A helix with a loop beside it poses an awkward chemical problem for an antibody. Greasy side chains lie among polar and charged ones, so a binder must cover the first kind while leaving the second with water or a hydrogen-bonding partner. Here that surface belonged to LOB domain-containing protein 23 from Arabidopsis thaliana.

Target sequence: MNPKRCAACKYLRRRCPKDCVFSPYFPPNDPQKFACVHRIYGAGNVSKMLQQLPDQTRAEAVESLCFEAKCRVDDPVYGCVGIIHLLKTQIQKTQNELAKTQAEIAVAQTKLSQTHISDFM

Starting antibody Fv: VH: QVQLVQSGAEVKKPGASVKVSCKGSGYTLTDYVMHWVRQAPGQRLEWIGEILPVIGPAKYNQKFKGRVTLTVDISASTAYMELSSLRSEDTAVYYCARTNPLTHSAMAIWGQGTLVTVSS VL: DVVMTQSPLSLPVTPGEPASISCRSSQSVGKILGISGFNWYLQKPGQSPQLLIYGASNRASGVPDRFSGSGSGTDFTLKISRVEAEDVGVYYCMQKRGNQGTFGQGTKVEIK

Here is the predicted structure of the unmutated complex.
């Protein structure tokens, strides 16, 4: 069985060292995952960041870095802050629609009560 | 009612600068992306750039290579597009356009356009 | 750079007939929060452009349901089920990605 280099070491054109910090998180079947992170942060900086974290938190840190990097590649100016802004405006729109619907329900409930009262004549 | 009202037509000489204004009303200017688009006579629409004031720097079409500057005066509810080092090819109608609430890309509300003529 | 290619560039129609406009992007048009960066605009004679379809398939506010959009990736289509006289003008597709926004050449729709 010939283990493949992780995507990071393949991209960097090296063999995976023993205890490769990248190997558990950058499988060879997703080369773009590492390419984005390397392009935005650099492999050295990512390695330093991960080495300063407990092993059990590194997988989540890598996923966060990958998401942020992909957002930055796709939007060099706003990155993930653009996504945050879109979500904020969608939340506001949904809250406004909910308030409108609640007001329409209240009006309908009032009309139903008024119709019921007028039936007593 | 959401409206975008642009400044009036301009006539400029080559090498000069122009600053087109776009006053928004009926909405909070900082919550939406403002795009700028131009159309030379008989030509397709051409995207110039965009700005989301609450986040900061504008995005620009690389064709303009630092000749365009997008800014916003929040207190005046007015966006500006400044184009410098004007050439005869910059003769066009310039539009501002605001996005819909769901995207940064879909230009749902458009200004009336500002004709900029660059001639000797 | 992304290139947007429309077909046809000129589309004479008879009122009441269907019309179809295609747009091809040289690169895949992605989605942000599930909404494509691909949009359709109409510019009627003497007017500012107006948004018809956003996110490839969503009609903008006030747009009649005779207009529909479809497609993903690189291939997009705008259909008008029954063309009306008021539908004349130039139809533009557009994609937006980061610092790139590109319109197609336009398709001029006019009455035969």
């Amino acid at each position: 069985m010939n283990p493949k280099r992780c995507a990071a070491c393949k991209y960097l054109r090296r063999r995976c060292p023993k205890d490769c910090v990248f190997s558990p998180y950058f499988p060879p079947n997703d080369p773009q995952k590492f390419a984005c992170v390397h392009r935005i942060y650099g492999a050295g900086n990512v390695s330093k960041m991960l080495q300063q974290l407990p092993d059990q938190t590194r997988a989540e840190a890598v996923e966060s870095l990958c998401f942020e990097a992909k957002c930055r590649v796709d939007d060099p100016v706003y990155g993930c802050v653009g996504i945050i802004h879109l979500l904020k405006t969608q939340i506001q729109k949904t809250q406004n629609e909910l308030a409108k619907t609640q007001a329409e329900i209240a009006v309908a409930q009032t009309k139903l009560s008024q119709t019921h009262i007028s039936d007593f004549m | 009612q959401v409206q975008l009202v642009q400044s009036g037509a301009e006539v400029k000489k080559p090498g000069a600068s122009v600053k087109v204004s776009c006053k928004g009303s009926g909405y909070t200017l900082t919550d939406y992306v403002m795009h700028w688009v131009r159309q030379a006579p008989g030509q397709r629409l051409e995207w110039i750039g965009e700005i989301l004031p609450v986040i900061g720097p504008a995005k620009y079409n690389q064709k303009f290579k630092g000749r365009v500057t997008l800014t916003v005066d929040i207190s005046a509810s007015t966006a500006y597009m400044e184009l410098s080092s004007l050439r005869s090819e910059d003769t066009a109608v310039y539009y501002c356009a605001r996005t819909n609430p769901l995207t940064h890309s879909a230009m749902a509300i458009w200004g009336q356009g500002t004709l900029v003529t660059v001639s000797s | 750079d992304v290139v947007m290619t429309q077909s046809p560039l000129s589309l004479p129609v008879t009122p009441g007939e269907p019309a179809s406009i295609s747009c091809r992007s040289s690169q895949s048009v992605g989605k942000i929060l599930g909404i494509s960066g691909f949009n359709w605009y109409l510019q009627k004679p003497g007017q500012s452009p107006q948004l018809l379809i956003y996110g490839a398939s969503n009609r903008a506010s006030g747009v009649p349901d005779r207009f529909s959009g479809s497609g993903s990736g690189t291939d997009f289509t705008l259909k008008i089920s029954r063309v009306e006289a008021e539908d004349v003008g130039v139809y533009y597709c557009m994609q937006k990605r980061g610092n790139q926004g590109t319109f197609g050449q336009g398709t001029k729709v006019e009455i035969k």

Binder residues are marked HC for the heavy chain or LC for the light chain, and numbering runs sequentially along each chain. A script chose the edits and applied them to the current lead, the best design up to that point. The first lead was the starting Fv, which could not be placed on the target with confidence. All structures and outcomes were computed predictions, and none was measured in an assay.

## Design 1: LC 33

Changing LC leucine 33 to phenylalanine was predicted to make the Fv bind worse. The edit put a flat aromatic ring in place of a branched side chain in CDR-L1. Neither version had a reliable pose, so contacts could not explain the loss.

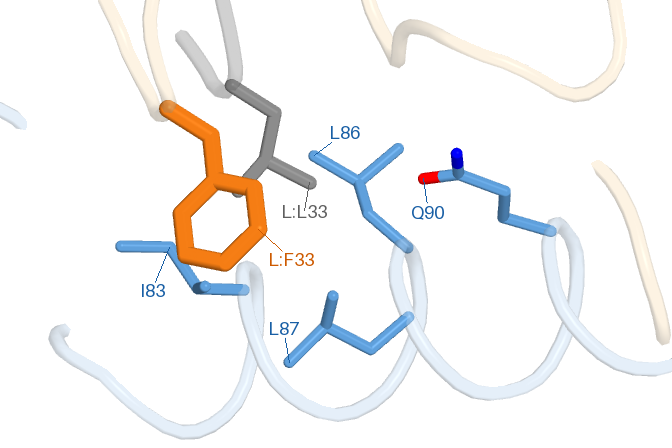
LC leucine 33 to phenylalanine, with the old side chain gray, the new one orange, and target Ile83, Leu86, Leu87 and Gln90 blue. Only one of the repeated predictions is pictured each time, with dashes for its possible hydrogen bonds; the description keeps to bonds found in a majority of the models.

## Design 2: HC 56, 102 and 104

The variant with HC glycine 56 to lysine, HC leucine 102 to valine and HC histidine 104 to tyrosine bound worse in the prediction. It added a positive charge to CDR-H2 and reshaped two CDR-H3 side chains. The pose remained uncertain, and no single edit could be blamed.

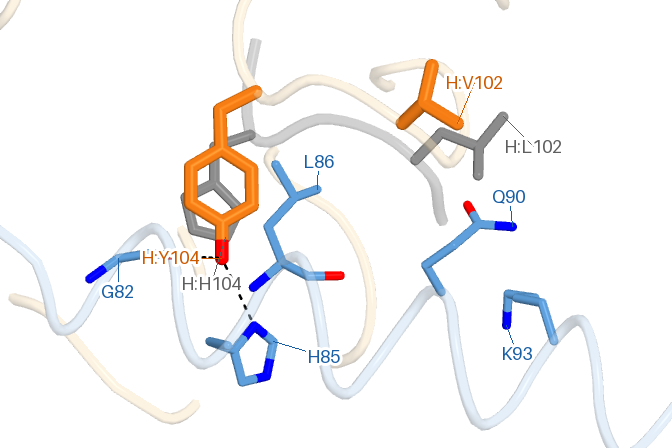
HC histidine 104 to tyrosine and HC leucine 102 to valine, with target Gly82, His85, Leu86, Gln90 and Lys93.

## Design 3: HC 31, 52 and 102

As for HC aspartate 31 to asparagine, HC leucine 52 to arginine and HC leucine 102 to glutamate, the Fv ended up with weaker predicted binding. Each heavy-chain CDR changed in charge, and two lost a hydrophobic side chain. Without a dependable pose, the cause stayed open.

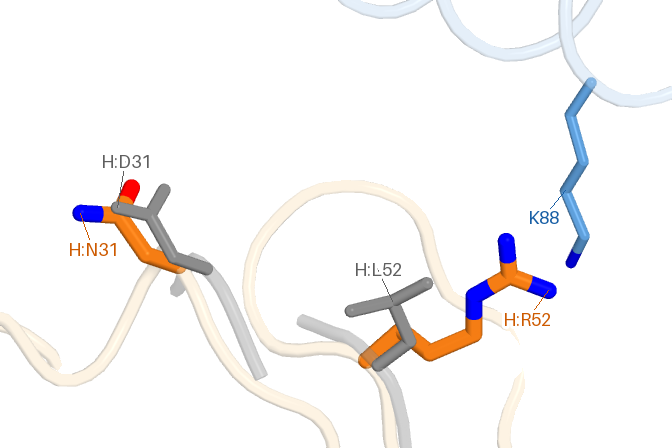
HC leucine 52 to arginine and HC aspartate 31 to asparagine, with target Lys88 and the old binder laid onto the new pose.

## Design 4: HC 55 and 59, LC 32

Carrying HC isoleucine 55 to leucine, HC lysine 59 to asparagine and LC isoleucine 32 to tyrosine, the Fv was expected to bind much like the current lead. CDR-H2 lost a charge and CDR-L1 gained a ring, but no clear binding mode emerged, and the edits were dropped.

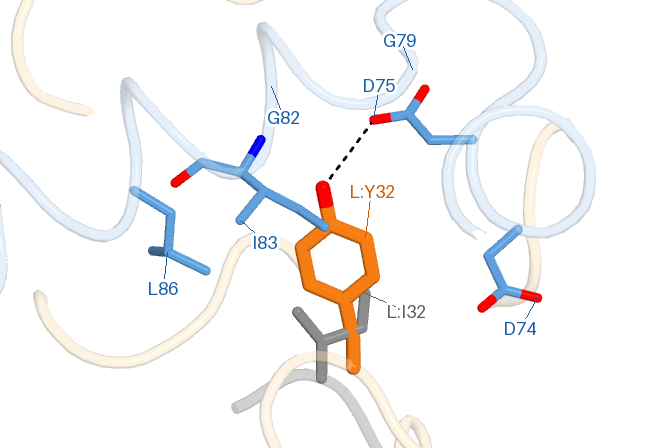
LC isoleucine 32 to tyrosine, with target Asp74, Asp75, Gly79, Gly82, Ile83 and Leu86.

## Design 5: HC 101 and 104, LC 31

Introducing HC proline 101 to glycine, HC histidine 104 to tyrosine and LC lysine 31 to serine left predicted affinity about unchanged. Glycine allows far more backbone freedom than proline, yet these CDR-H3 and CDR-L1 edits left the pose unresolved. The starting Fv remained the current lead.

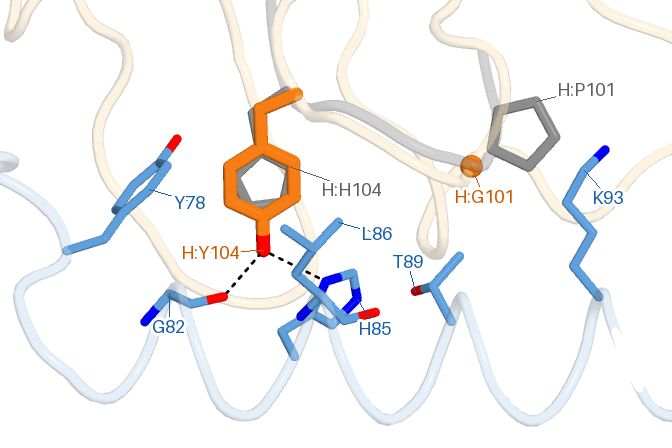
HC histidine 104 to tyrosine and HC proline 101 to glycine, with target Tyr78, Gly82, His85, Leu86, Thr89 and Lys93.

## Design 6: LC 33

Changing LC leucine 33 to tryptophan made the Fv bind worse in the model. Again there were no trustworthy contacts to compare. Since phenylalanine had also lost ground, this CDR-L1 position seemed to suit leucine better than a bulky ring.

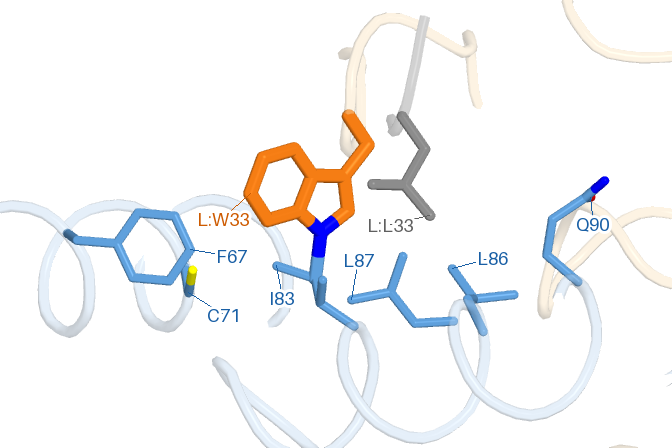
LC leucine 33 to tryptophan, with target Phe67, Cys71, Ile83, Leu86, Leu87 and Gln90.

## Design 7: HC 54

The HC valine 54 to leucine variant was predicted to bind about as well as the current lead. One more carbon in this CDR-H2 side chain did not settle the pose, and valine stayed.

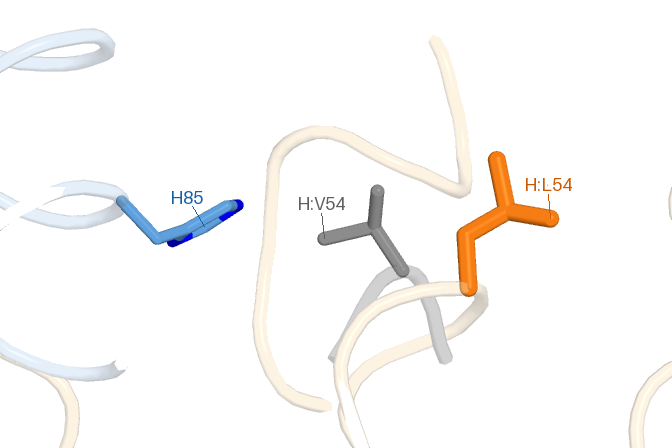
HC valine 54 to leucine, with target His85.

## Design 8: HC 57

With HC proline 57 to alanine, the Fv ended up binding far better in the prediction. A credible pose appeared for the first time, with HC Ala57 in CDR-H2 resting against target Tyr78. Proline restricts the backbone and lacks an amide hydrogen, so replacing it may have let CDR-H2 fit against the target's loop while still offering the ring a small nonpolar surface. This design became the current lead.

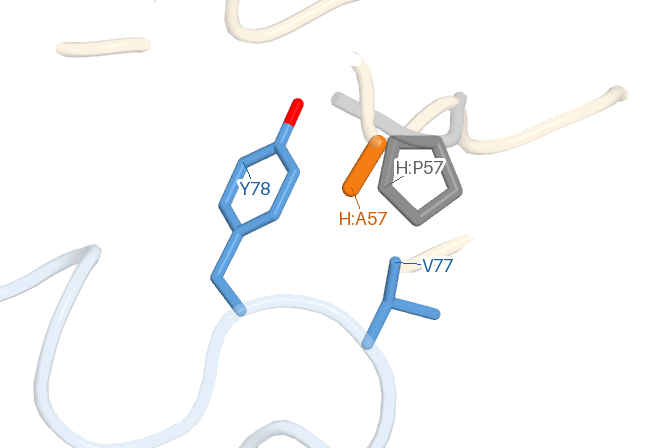
HC proline 57 to alanine, with target Val77 and Tyr78.

## Design 9: HC 29, 101 and 104

Carrying HC leucine 29 to phenylalanine, HC proline 101 to glycine and HC histidine 104 to tyrosine, the Fv was predicted to be a slightly stronger binder. HC 29, in CDR-H1, had no lasting target contact in either form. In CDR-H3, HC Gly101 kept the backbone hydrogen bond to target Thr89 and traded packing against Lys93 for a bond between its backbone and that of Gln90.

HC Tyr104 still covered target Gly82 and Leu86. It gave up histidine's hydrogen bond to target His85, but reached Tyr78 and bonded to the backbones of Gly82 and Leu86. Elsewhere, contacts around target His85 shifted, and HC Asp31 gained a salt bridge with target Lys88. All three edits entered the current lead, though none could be credited alone.

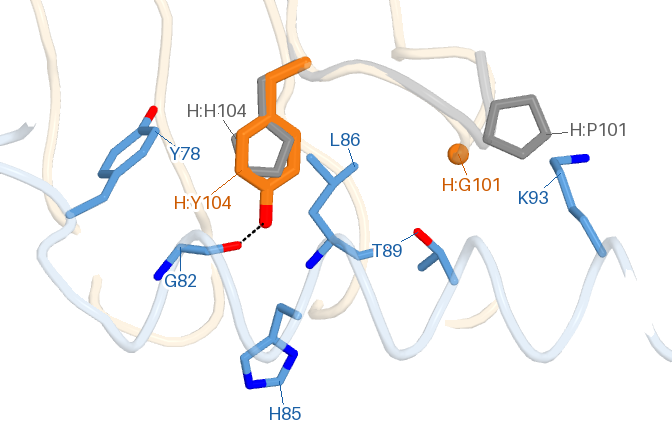
HC histidine 104 to tyrosine and HC proline 101 to glycine, with target Tyr78, Gly82, His85, Leu86, Thr89 and Lys93.

## Design 10: HC 101

Introducing HC glycine 101 to histidine left computed affinity about the same. Histidine kept the backbone bond to target Thr89, lost the one to Gln90, and lay against Thr89, Gln90 and Lys93. Neighbouring HC Leu102 lost a backbone bond to target Gln90 and its contact with Lys93. Gains and losses may have cancelled, and glycine stayed.

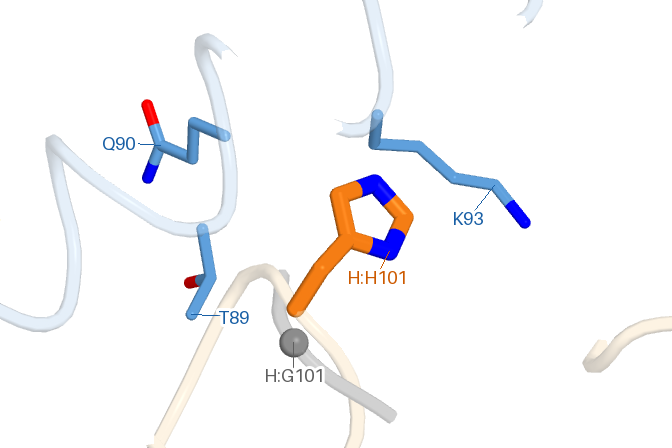
HC glycine 101 to histidine, with target Thr89, Gln90 and Lys93.

## Design 11: HC 54

Changing HC valine 54 to leucine in this newer background made no appreciable difference to predicted binding. Both side chains touched target His85. Other binder residues gained contacts with that histidine, while HC Glu50 and HC Ile55 stopped packing against target Tyr78. The extra bulk apparently just redistributed contacts, and it was not kept.

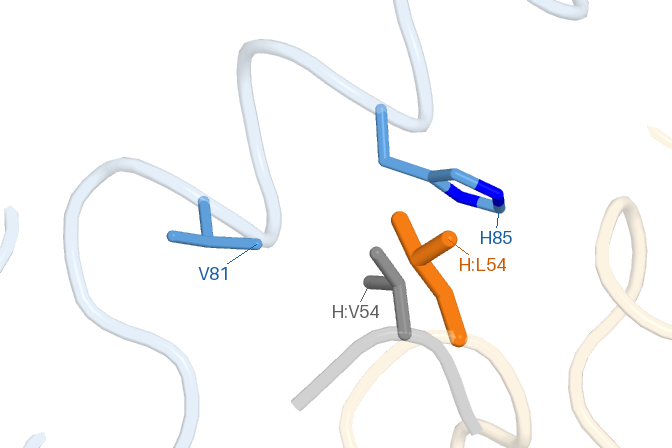
HC valine 54 to leucine, with target Val81 and His85.

## Design 12: HC 54

The HC valine 54 to threonine variant was predicted to bind better. Threonine has nearly the shape of valine, with a hydroxyl replacing one methyl. It preserved the packing against target His85 and added a hydrogen bond to it, which neither valine's nor leucine's side chain could supply. That bond plausibly drove the gain, though HC Leu52 also picked up target Val81 and His85, and a few contacts with Tyr78 and Thr89 were lost. This design became the current lead.

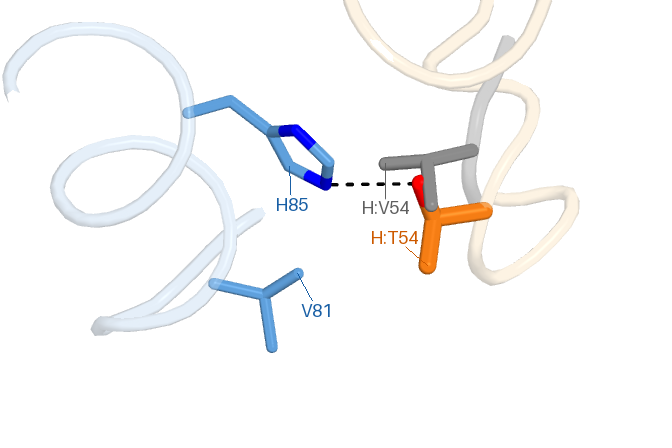
HC valine 54 to threonine, with target Val81 and His85.

## Design 13: HC 102 and 105, LC 35

As for HC leucine 102 to valine, HC serine 105 to histidine and LC isoleucine 35 to leucine, predicted binding ended up far worse. HC Leu102 had lain across target Thr89, Gln90 and Lys93, whereas the other two positions had no persistent target contact. Afterwards the Fv could no longer be placed reliably. Shortening the leucine was a natural suspect, but this design could not separate the edits.

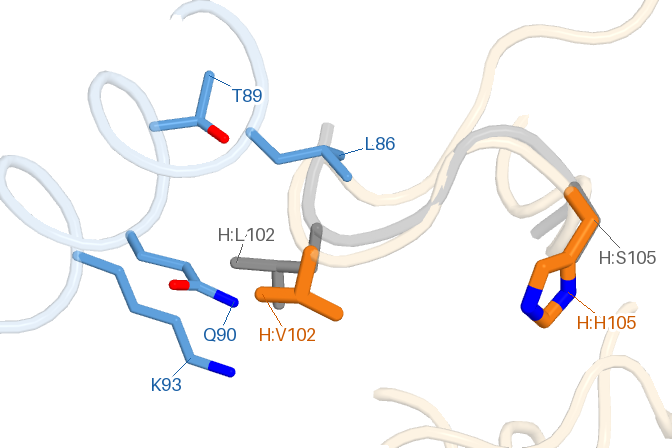
HC leucine 102 to valine and HC serine 105 to histidine, with target Leu86, Thr89, Gln90 and Lys93.

## Design 14: HC 55

Carrying HC isoleucine 55 to tyrosine, the Fv was expected to be a far weaker binder than the current lead. In CDR-H2, isoleucine had made a hydrophobic contact with target Val81. With tyrosine no convincing pose remained, perhaps because a long ring with a polar tip could not fit the same space.

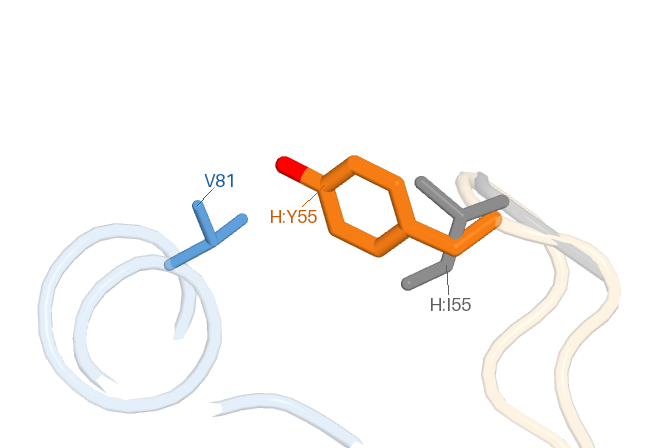
HC isoleucine 55 to tyrosine, with target Val81 and the old binder laid onto the new pose.

## Design 15: HC 102

Introducing HC leucine 102 to valine alone sharply decreased predicted affinity. Leucine's packing against target Thr89, Gln90 and Lys93 gave way to just a backbone hydrogen bond to Gln90. CDR-H1 found new contacts with target His85 and Thr89, but the salt bridge to Lys88 and some packing against Tyr78 disappeared. Even polar side chains offer carbon surfaces, and valine was probably too short to cover these. This edit could by itself have accounted for the drop in design 13.

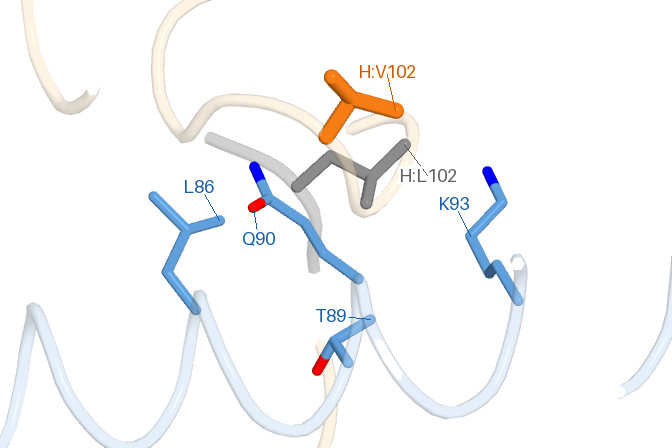
HC leucine 102 to valine, with target Leu86, Thr89, Gln90 and Lys93.

## Design 16: HC 52

Changing HC leucine 52 to tryptophan made modelled binding far worse. In CDR-H2, leucine had touched target Tyr78, Val81 and His85, and tryptophan lost Val81. HC Thr54 also lost its hydrogen bond to target His85, HC Ala57 its contact with Tyr78, and HC Asp31 its salt bridge. The large indole probably pushed the surrounding interface out of alignment.

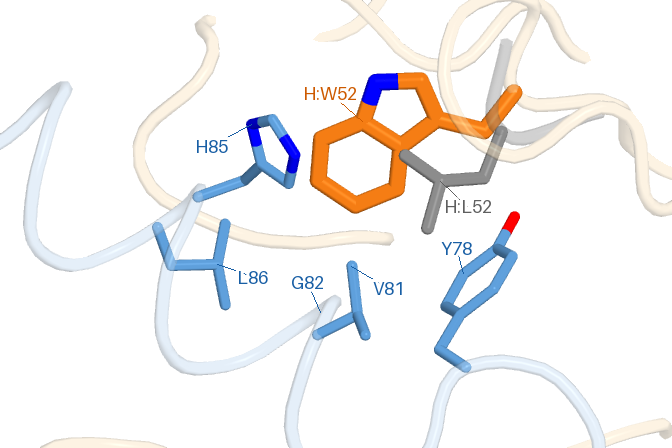
HC leucine 52 to tryptophan, with target Tyr78, Val81, Gly82, His85 and Leu86.

## Design 17: HC 31

The HC aspartate 31 to tyrosine variant bound far worse in the prediction. Both residues lay against target Lys88 from CDR-H1, but only aspartate could form a salt bridge with it. Neighbouring residues gained contacts, while HC Glu50 lost its hydrogen bond to target Tyr78 and HC Leu102 lost target Thr89. Packing was apparently a poor substitute for the charge pair.

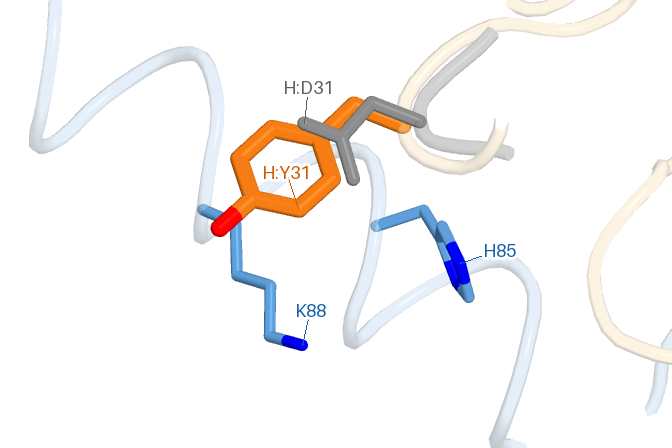
HC aspartate 31 to tyrosine, with target His85 and Lys88.

## Design 18: HC 104

With HC tyrosine 104 to tryptophan, the Fv ended up with weaker predicted binding. Tryptophan kept the packing against target Tyr78, Gly82 and Leu86 and added Asp75 and Ile83. In the current lead, tyrosine hydrogen-bonded to the backbone of target Ile83, and tryptophan bonded to that of Gly82 instead. Despite some further gains, HC Leu52 and HC Ile55 both lost target Val81, and HC Leu102 lost target Thr89. The larger ring may have won its contacts at their expense, and tyrosine stayed.

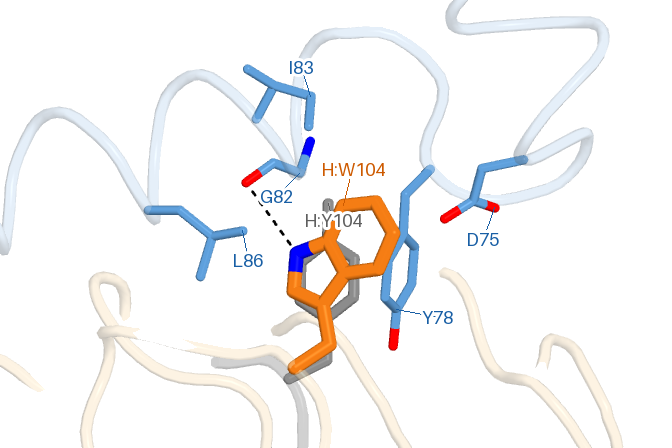
HC tyrosine 104 to tryptophan, with target Asp75, Tyr78, Gly82, Ile83 and Leu86.

## What the predictions favored

Design 12 was the best overall, with far better predicted binding than the starting Fv and an interface modelled with moderate confidence. It carried HC leucine 29 to phenylalanine, HC valine 54 to threonine, HC proline 57 to alanine, HC proline 101 to glycine and HC histidine 104 to tyrosine.

Final sequence: VH: QVQLVQSGAEVKKPGASVKVSCKGSGYTFTDYVMHWVRQAPGQRLEWIGEILPTIGAAKYNQKFKGRVTLTVDISASTAYMELSSLRSEDTAVYYCARTNGLTYSAMAIWGQGTLVTVSS VL: DVVMTQSPLSLPVTPGEPASISCRSSQSVGKILGISGFNWYLQKPGQSPQLLIYGASNRASGVPDRFSGSGSGTDFTLKISRVEAEDVGVYYCMQKRGNQGTFGQGTKVEIK

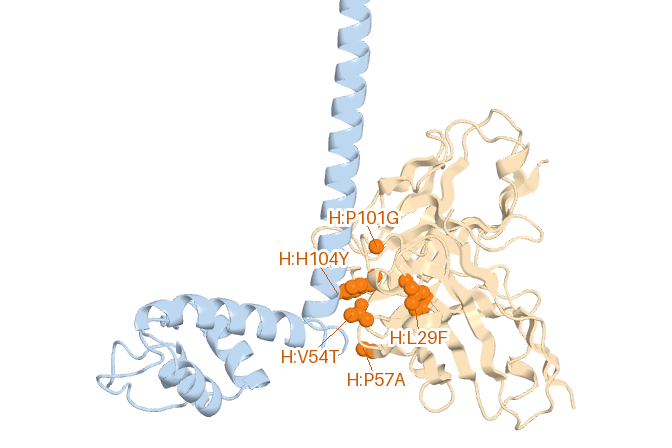
The whole final complex, with the target pale blue, the binder pale orange, and side chains that differ from the start as orange spheres.

At the target's loop, the predictions favored a close fit around Tyr78, with alanine rather than proline at HC 57. HC Val33, HC Glu50 and HC Lys59 also met that ring, with the glutamate adding a hydrogen bond and the lysine pairing with target Asp75, though none of these three was varied alone.

Along the helix, they favored medium-sized aliphatic side chains: HC Leu52 and HC Ile55 at target Val81, HC Leu102 across target Thr89, Gln90 and Lys93, and LC Leu33 against target Leu86 and Leu87. Tyrosine at HC 104 suited the surface around target Gly82 better than tryptophan did. Two polar target residues were best served by matching partners, a small hydroxyl-bearing side chain at HC 54 for His85 and a negative charge at HC 31 for Lys88.

The predictions argued against large rings at HC 52, HC 55 and LC 33, against shortening HC Leu102, and against trading the charge of HC Asp31 for bulk.